# Shaping a nanobody against CasB

The starting design is a nanobody that rests its CDR loops and part of its framework against helices and loops of CasB, a CRISPR-associated protein from Bifidobacterium. All structures and binding effects here are predicted from modelled interfaces, not measured.

Target sequence: MANSYLAWARPRFARLQDGYLNGTYTRADLANLRNSFKKPCGSDPKASKWSLNGMDYRGYAKPTRMEQASWYAFGLYAYHQQGNQYKPMYKEGERFNKALRILADTGEDVDELYRKLLNTHNMQEAAPFCLRIIRLLNEHDIPLDHALLALDLARLNKPDSANMVRRDWSRLLD

Starting design: QVQLVESGGGLVQPGRSLRLSCAASGYDISRRSSAWYRQAPGKQRELVASILGGDYTEYADSVKGRFTISRDNGKNTVYLQMNSLKPEDTAVYYCNVGGRDYWGQGTQVTVSS

Modelled complex:
Amino acid sequence: MANSYLAWARPRFARLQDGYLNGTYTRADLANLRNSFKKPCGSDPKASKWSLNGMDYRGYAKPTRMEQASWYAFGLYAYHQQGNQYKPMYKEGERFNKALRILADTGEDVDELYRKLLNTHNMQEAAPFCLRIIRLLNEHDIPLDHALLALDLARLNKPDSANMVRRDWSRLLD
Amino acid sequence: QVQLVESGGGLVQPGRSLRLSCAASGYDISRRSSAWYRQAPGKQRELVASILGGDYTEYADSVKGRFTISRDNGKNTVYLQMNSLKPEDTAVYYCNVGGRDYWGQGTQVTVSS
């Protein structure tokens, strides 16, 4: 089965970015996404407009793993692009592990931050560390594919795949 | 105070080469990204090339294989080598650092018969 999340999310990241860089008409949307990052998933319709609405397999009583991951990933994009109207921070195909390696290669002292990220037990614990990393990526203009990051985050809450994600992230720390 | 000074532009025939320079002061280019943008009359400014920490480079599709971004950390200077120039490369070229509002004054490149 094709990965339906990427097909749904990537055009939305692209539209959100285009509206910010080429028209500024999504500036308020980015602010709403940032302000909602720490809120319960789905609790703010202005953030849900981008991160959840129209997604397949929506949760009833609580968000699915993918809903929670998408909620974080759109917020992380909004922080990643903050204050930068010149270079697109969403770049299709650019994996998170490559961004981590490029950031380390800038000479930023990230060893402890990366170690803390890798020692988290789920995506909810990982999200604050991802935000700290995203702020550094913003300072260095290092882009990534936030839809792929959402998939990584969702997999952190699935026991079969969590160790694979952490191994993938750690390969570039060596 | 950050200052960026672009130089190296000019009028050249199609197929020729130019090398642009961006000398930076008040900003250490070795630790941050640097980029070249261009703006043709009546067009929006567009990214041409960027260089990140660790010498990772990115290029617009329209210039891949023809343009090369590089830097000399000892001179705190970013370069854009532009080969096989085409009339559509005609623009004012700007240096930008850190994705912030630090720009030079620009250098004109005109490619015309």

Numbering is sequential along each chain. In CDR1, the binder's Arg31, Arg32 and Ser33 hydrogen-bond to target His140, Glu139 and Asp141, respectively. In CDR2, Leu52 and Tyr56 lean on target Ile102, while Glu58 forms salt bridges with target Lys87 and Lys91. CDR3 hydrogen-bonds to target Asn138, Asp141 and Tyr86, whose ring also meets framework Tyr37 and Trp103. This is the first working design.

## S50F+G99R

Q: What is the predicted net effect of S50F+G99R on binding?

A: A large loss. Binder Ser50 hydrogen-bonds to target Lys87, and the backbone of Gly99 to target Asp141, but the mutant cannot be placed reliably. Either bulky replacement might crowd these polar contacts.

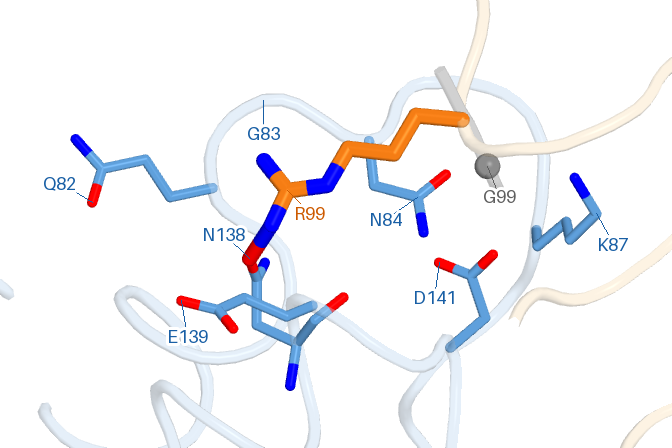
G99R, with the old residue gray, the new orange, and target Gln82, Asn84, Asn138 and Asp141 among those in blue. Here and below, any dashes link polar atoms that lie close in one sampled model; the text follows the consensus of the predictions, so the two can differ.

## G54D

Q: Is G54D expected to make the nanobody less effective at binding?

A: Yes, far less. Gly54 in CDR2 grazes target Asp105, and with aspartate there no dependable pose emerges. Repulsion between the carboxylates is a plausible cause.

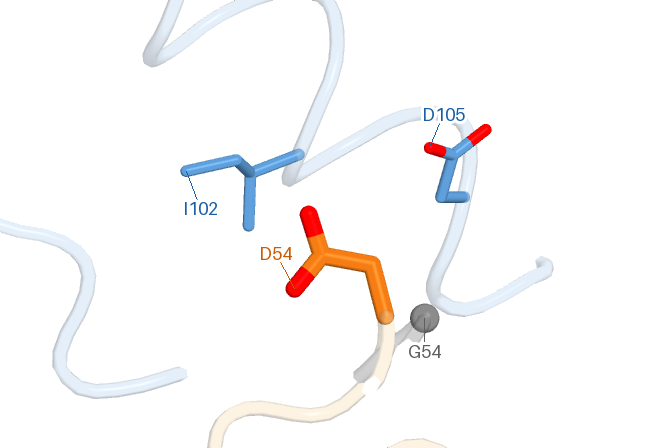
G54D laid onto the earlier pose, near target Ile102 and Asp105.

## S33V+G99R

Q: What does S33V+G99R do to predicted binding, and why?

A: It greatly impairs binding. Binder Ser33 and the Gly99 backbone both hydrogen-bond to target Asp141, whereas the mutant's placement is uncertain. Valine lacks serine's hydroxyl and arginine needs much more room than glycine, so either could be responsible.

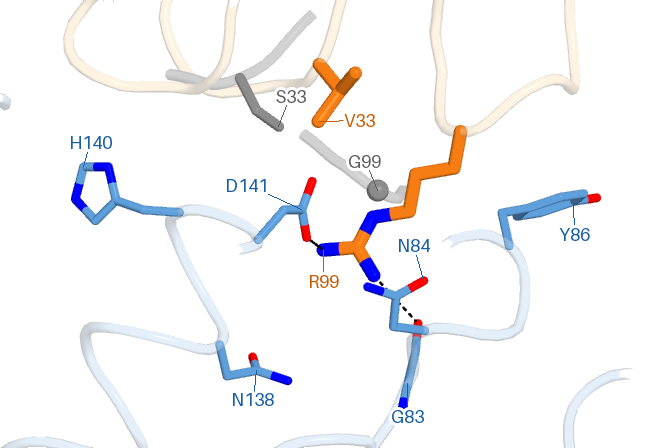
S33V+G99R with target Asn84, Tyr86, Asn138, His140 and Asp141.

## R32K

Q: What net effect on binding is computed for R32K?

A: A gain, and the mutant becomes the working design. Arg32 in CDR1 hydrogen-bonds to the backbone of target Glu139; lysine only brushes target His140. Meanwhile, binder Leu52 gains contact with target Asp141. Keeping the positive charge on a slimmer side chain may let the loops settle better.

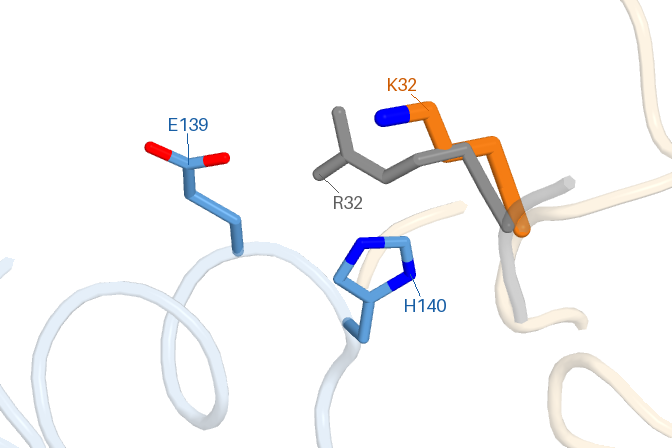
R32K beside target Glu139 and His140.

## G54A

Q: Does G54A render the nanobody less effective at binding in the model?

A: No, more effective, and the change is kept. Like glycine, Ala54 only skims target Asp105, but it adds a methyl group without aspartate's charge. Binder Arg100 gains packing against target Asn84 and Tyr86. Binder Ser33 and Leu52 stop packing against target Asp141, and framework Tyr37 loses its hydrogen bond to target Tyr86. These mixed shifts do not clearly explain the gain.

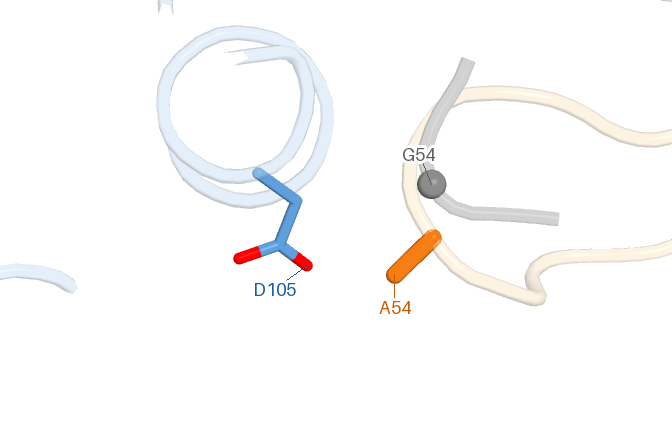
G54A beside target Asp105.

## R31W+K32S

Q: What does R31W+K32S do to modelled binding?

A: It severely impairs binding. In CDR1, Arg31 lightly touches target Thr106 and Gly107, and Lys32 target His140. The mutant finds no convincing position. Lost positive charge near the target's acidic residues, or tryptophan's bulk, could be the cause.

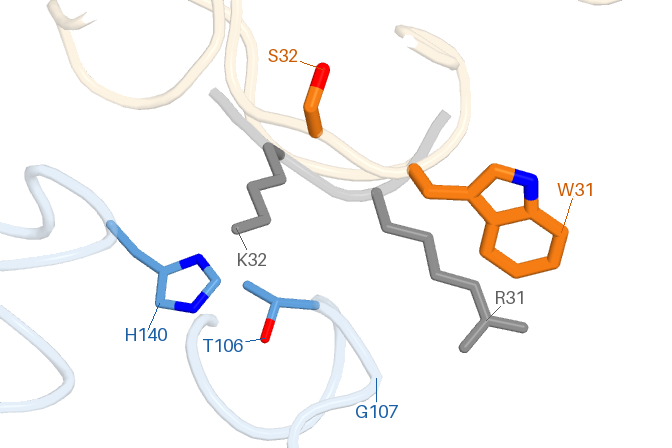
R31W+K32S laid onto the earlier pose, with target Thr106, Gly107 and His140.

## G99A+R100K

Q: What is the predicted net effect on binding when the working design takes G99A+R100K?

A: A gain, and both CDR3 changes carry forward. Gly99 by now hardly reaches target Asp141, whereas alanine nestles against target His140 and Asp141. Lys100 retains arginine's contact with target Asn84 and its hydrogen bond to the target's Asn138 backbone, but drops others, including a salt bridge to Asp141. The added methyl may fill a small gap, though neither change is tested alone.

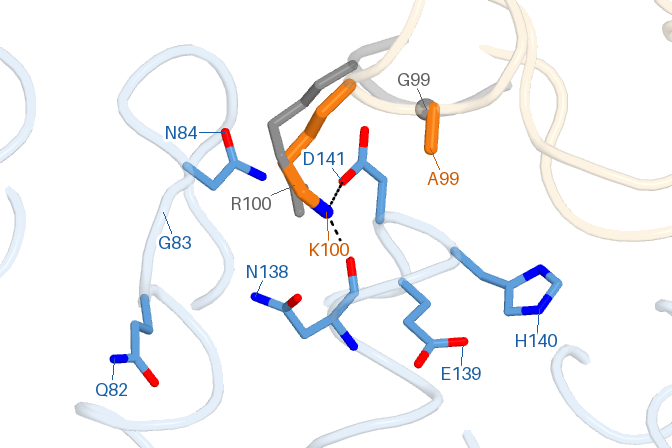
G99A+R100K with target Asn84, Asn138, His140 and Asp141.

## R31Y+S33N

Q: Is R31Y+S33N predicted to make binding less effective?

A: Yes, much less. Binder Arg31 now rests on target Thr106, and Ser33 sits at the edge of target His140 and Asp141. No trustworthy complex emerges for the mutant. Tyrosine removes a positive charge and asparagine enlarges a small residue; either may matter.

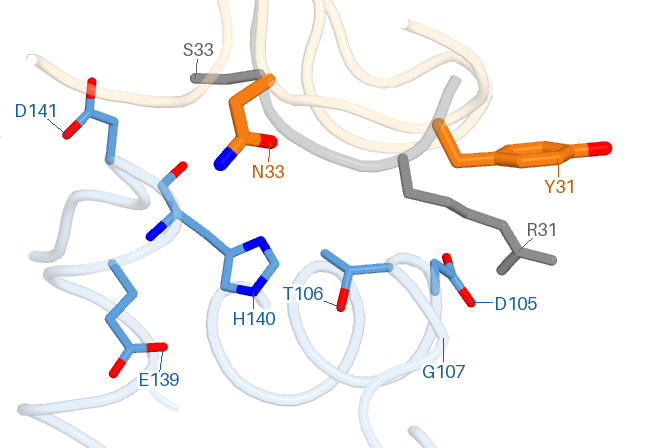
R31Y+S33N laid onto the earlier pose, near target Asp105, Thr106, His140 and Asp141.

## G53E+E58F

Q: How does G53E+E58F affect computed binding, and why?

A: It strongly impairs binding. In CDR2, Gly53 grazes target Ile102, Asp105 and Thr106, while its glutamate replacement lies against hydrophobic target Ile142. Phe58 exchanges the salt bridges to target Lys87 and Lys91 for contact with target Pro88. The pose shifts: binder Ser33 engages target Lys87 and Asp141, and binder Ala99 loses its packing. A poorly placed charge and broken salt bridges are both plausible causes.

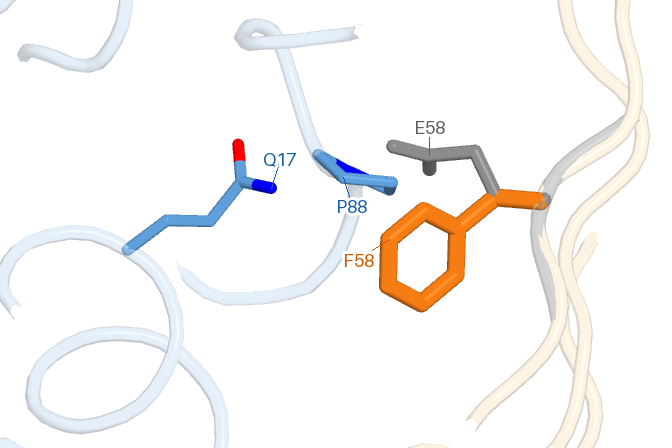
E58F with target Gln17 and Pro88, the old binder laid onto the new pose.

## G53F

Q: What net effect on binding is expected from G53F?

A: A large loss. Binder Gly53 lies just within reach of the target helix bearing Ile102, Asp105 and Thr106, and phenylalanine leaves the pose unresolved. This position probably needs glycine's small size or backbone freedom.

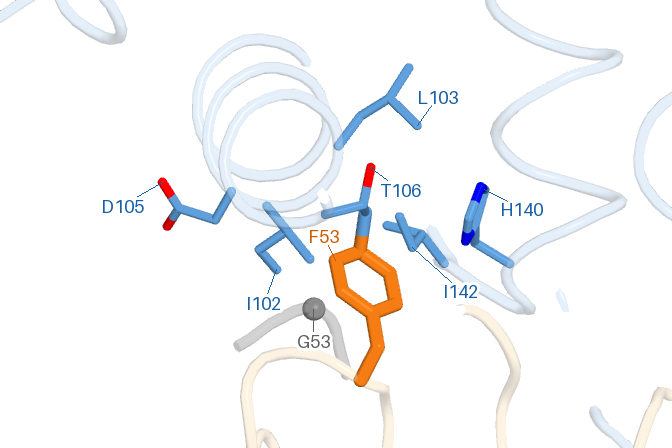
G53F with target Ile102, Asp105, Thr106 and Ile142.

## S34T+D101K

Q: Does S34T+D101K make the nanobody less effective at binding, as modelled?

A: No, more effective, and both changes join the working design. Neither position 34 in CDR1 nor 101 in CDR3 contacts the target steadily, before or after, so contacts do not explain this. Threonine might support the loop, or the charge reversal might improve longer-range attraction.

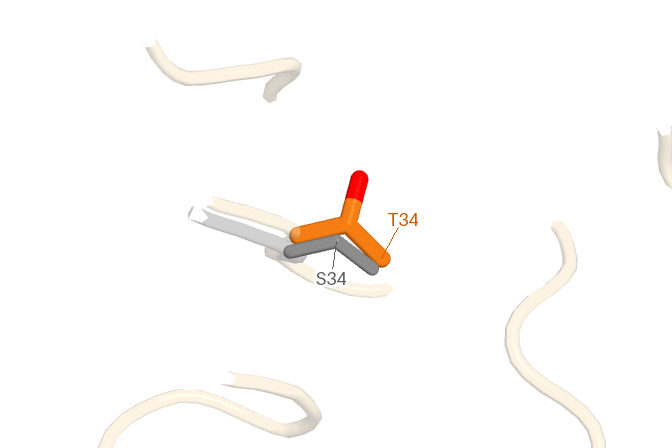
S34T, with no target residue close enough to draw.

## A99Q

Q: What does A99Q do to predicted binding?

A: It sharply impairs binding. Binder Ala99 fits against target His140 and Asp141; glutamine instead lies against target Glu139 and hydrogen-bonds to its backbone. Binder Lys100 loses its hydrogen bonds to target Asn138, although it and binder Ser33 and Leu52 gain contacts with target Asp141. The longer side chain seems to unseat CDR3, which the new contacts do not offset.

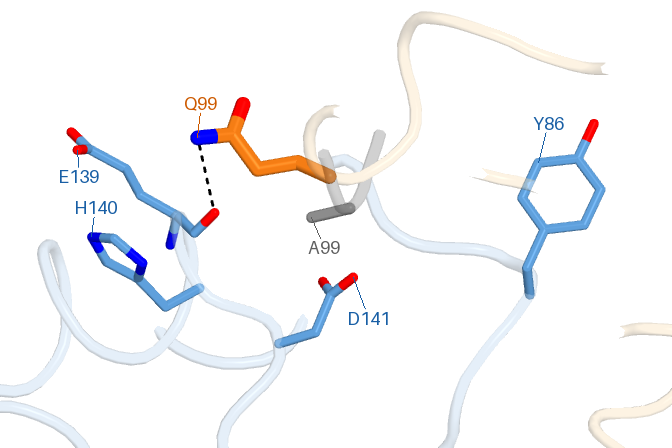
A99Q with target Tyr86, Glu139, His140 and Asp141.

## Y56W+A99P

Q: What is the computed net effect of Y56W+A99P on binding?

A: A large loss. In CDR2, Trp56 keeps tyrosine's contact with target Ile102, adds target Lys98 and hydrogen-bonds to target Asp105. Binder Pro99 leaves target His140 and Asp141 for Glu139. Binder Gln44 and Leu52 also lose their packing against target Asn22 and Ile142, respectively. Proline may distort CDR3, or the larger ring may tilt the nanobody.

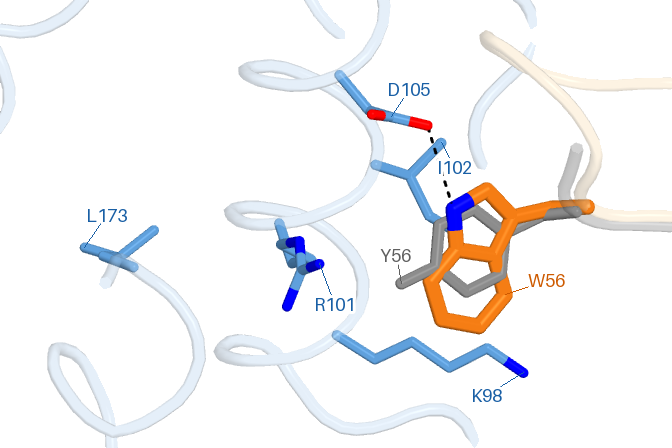
Y56W with target Lys98, Arg101, Ile102 and Asp105.

## S33R+A99S

Q: Is the S33R+A99S mutant expected to bind less effectively?

A: Yes, by a wide margin. Target His140 and Asp141 meet binder Ser33 lightly and Ala99 closely, but the mutant has no reliable arrangement. Arginine may overcrowd this shared patch, or serine may suit it less well than nonpolar alanine.

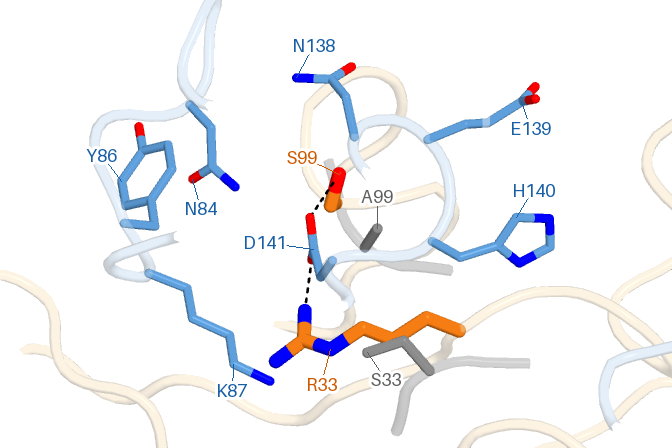
S33R+A99S with target Tyr86, Asn138, His140 and Asp141.

## S33Y

Q: What does S33Y do to modelled binding, and why?

A: It greatly impairs binding. Binder Ser33 just reaches target His140 and Asp141, and with tyrosine the nanobody cannot be positioned with confidence. This lone change suggests limited room, consistent with the losses in mutants carrying valine, asparagine or arginine here.

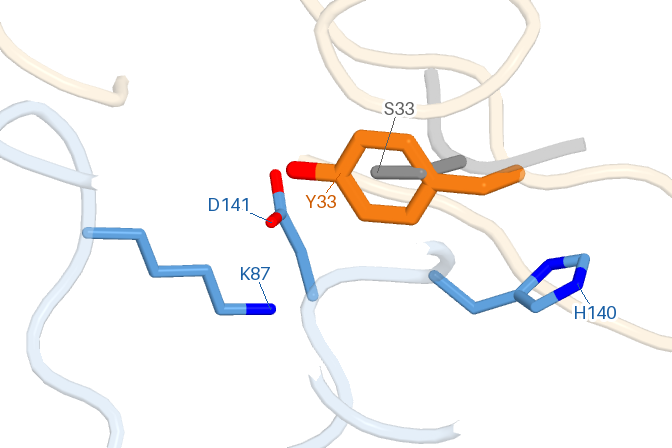
S33Y with target Lys87, His140 and Asp141.

## What CasB wants from a binder

The best design carries R32K+S34T+G54A+G99A+R100K+D101K and is predicted to bind far better than the start, with a confidently modelled interface.

Final design: QVQLVESGGGLVQPGRSLRLSCAASGYDISRKSTAWYRQAPGKQRELVASILGADYTEYADSVKGRFTISRDNGKNTVYLQMNSLKPEDTAVYYCNVGAKKYWGQGTQVTVSS

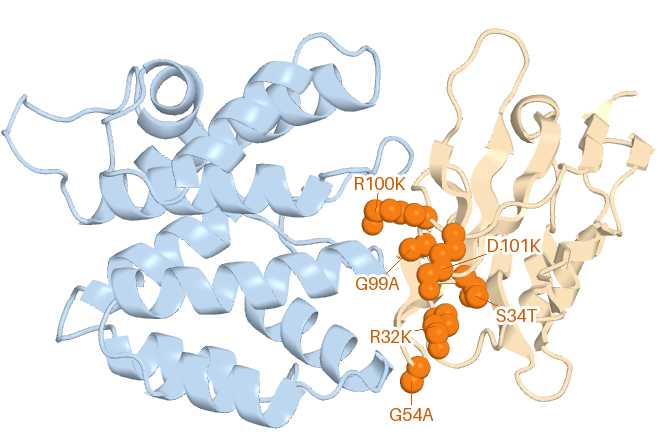
The final complex, with the target pale blue, the binder pale orange and side chains that differ from the start as orange spheres.

The predictions favor aromatic and hydrophobic packing: binder Tyr37 and Trp103 on target Tyr86, Tyr56 on target Ile102, and Leu52 on target Ile142. Charged residues complete the interface. Binder Glu58 pairs with target Lys87 and Lys91, Arg31 meets target Thr106 and the Asp105 backbone, and Lys100 hydrogen-bonds to target Asn138 and Tyr86.

They also favor small binder residues where the loops approach the target: serine at 33, glycine at 53, and alanine at 54 and 99. Lysine is preferred to arginine at 32, while Thr34 and Lys101 are supported only as a pair.

The clearest things to avoid in the binder are bulk at 33 or 53, a long side chain at 99, and an acid at 54 beside target Asp105. Removing the charges at binder positions 31, 32 or 58 also looks risky, though that evidence comes from combined changes.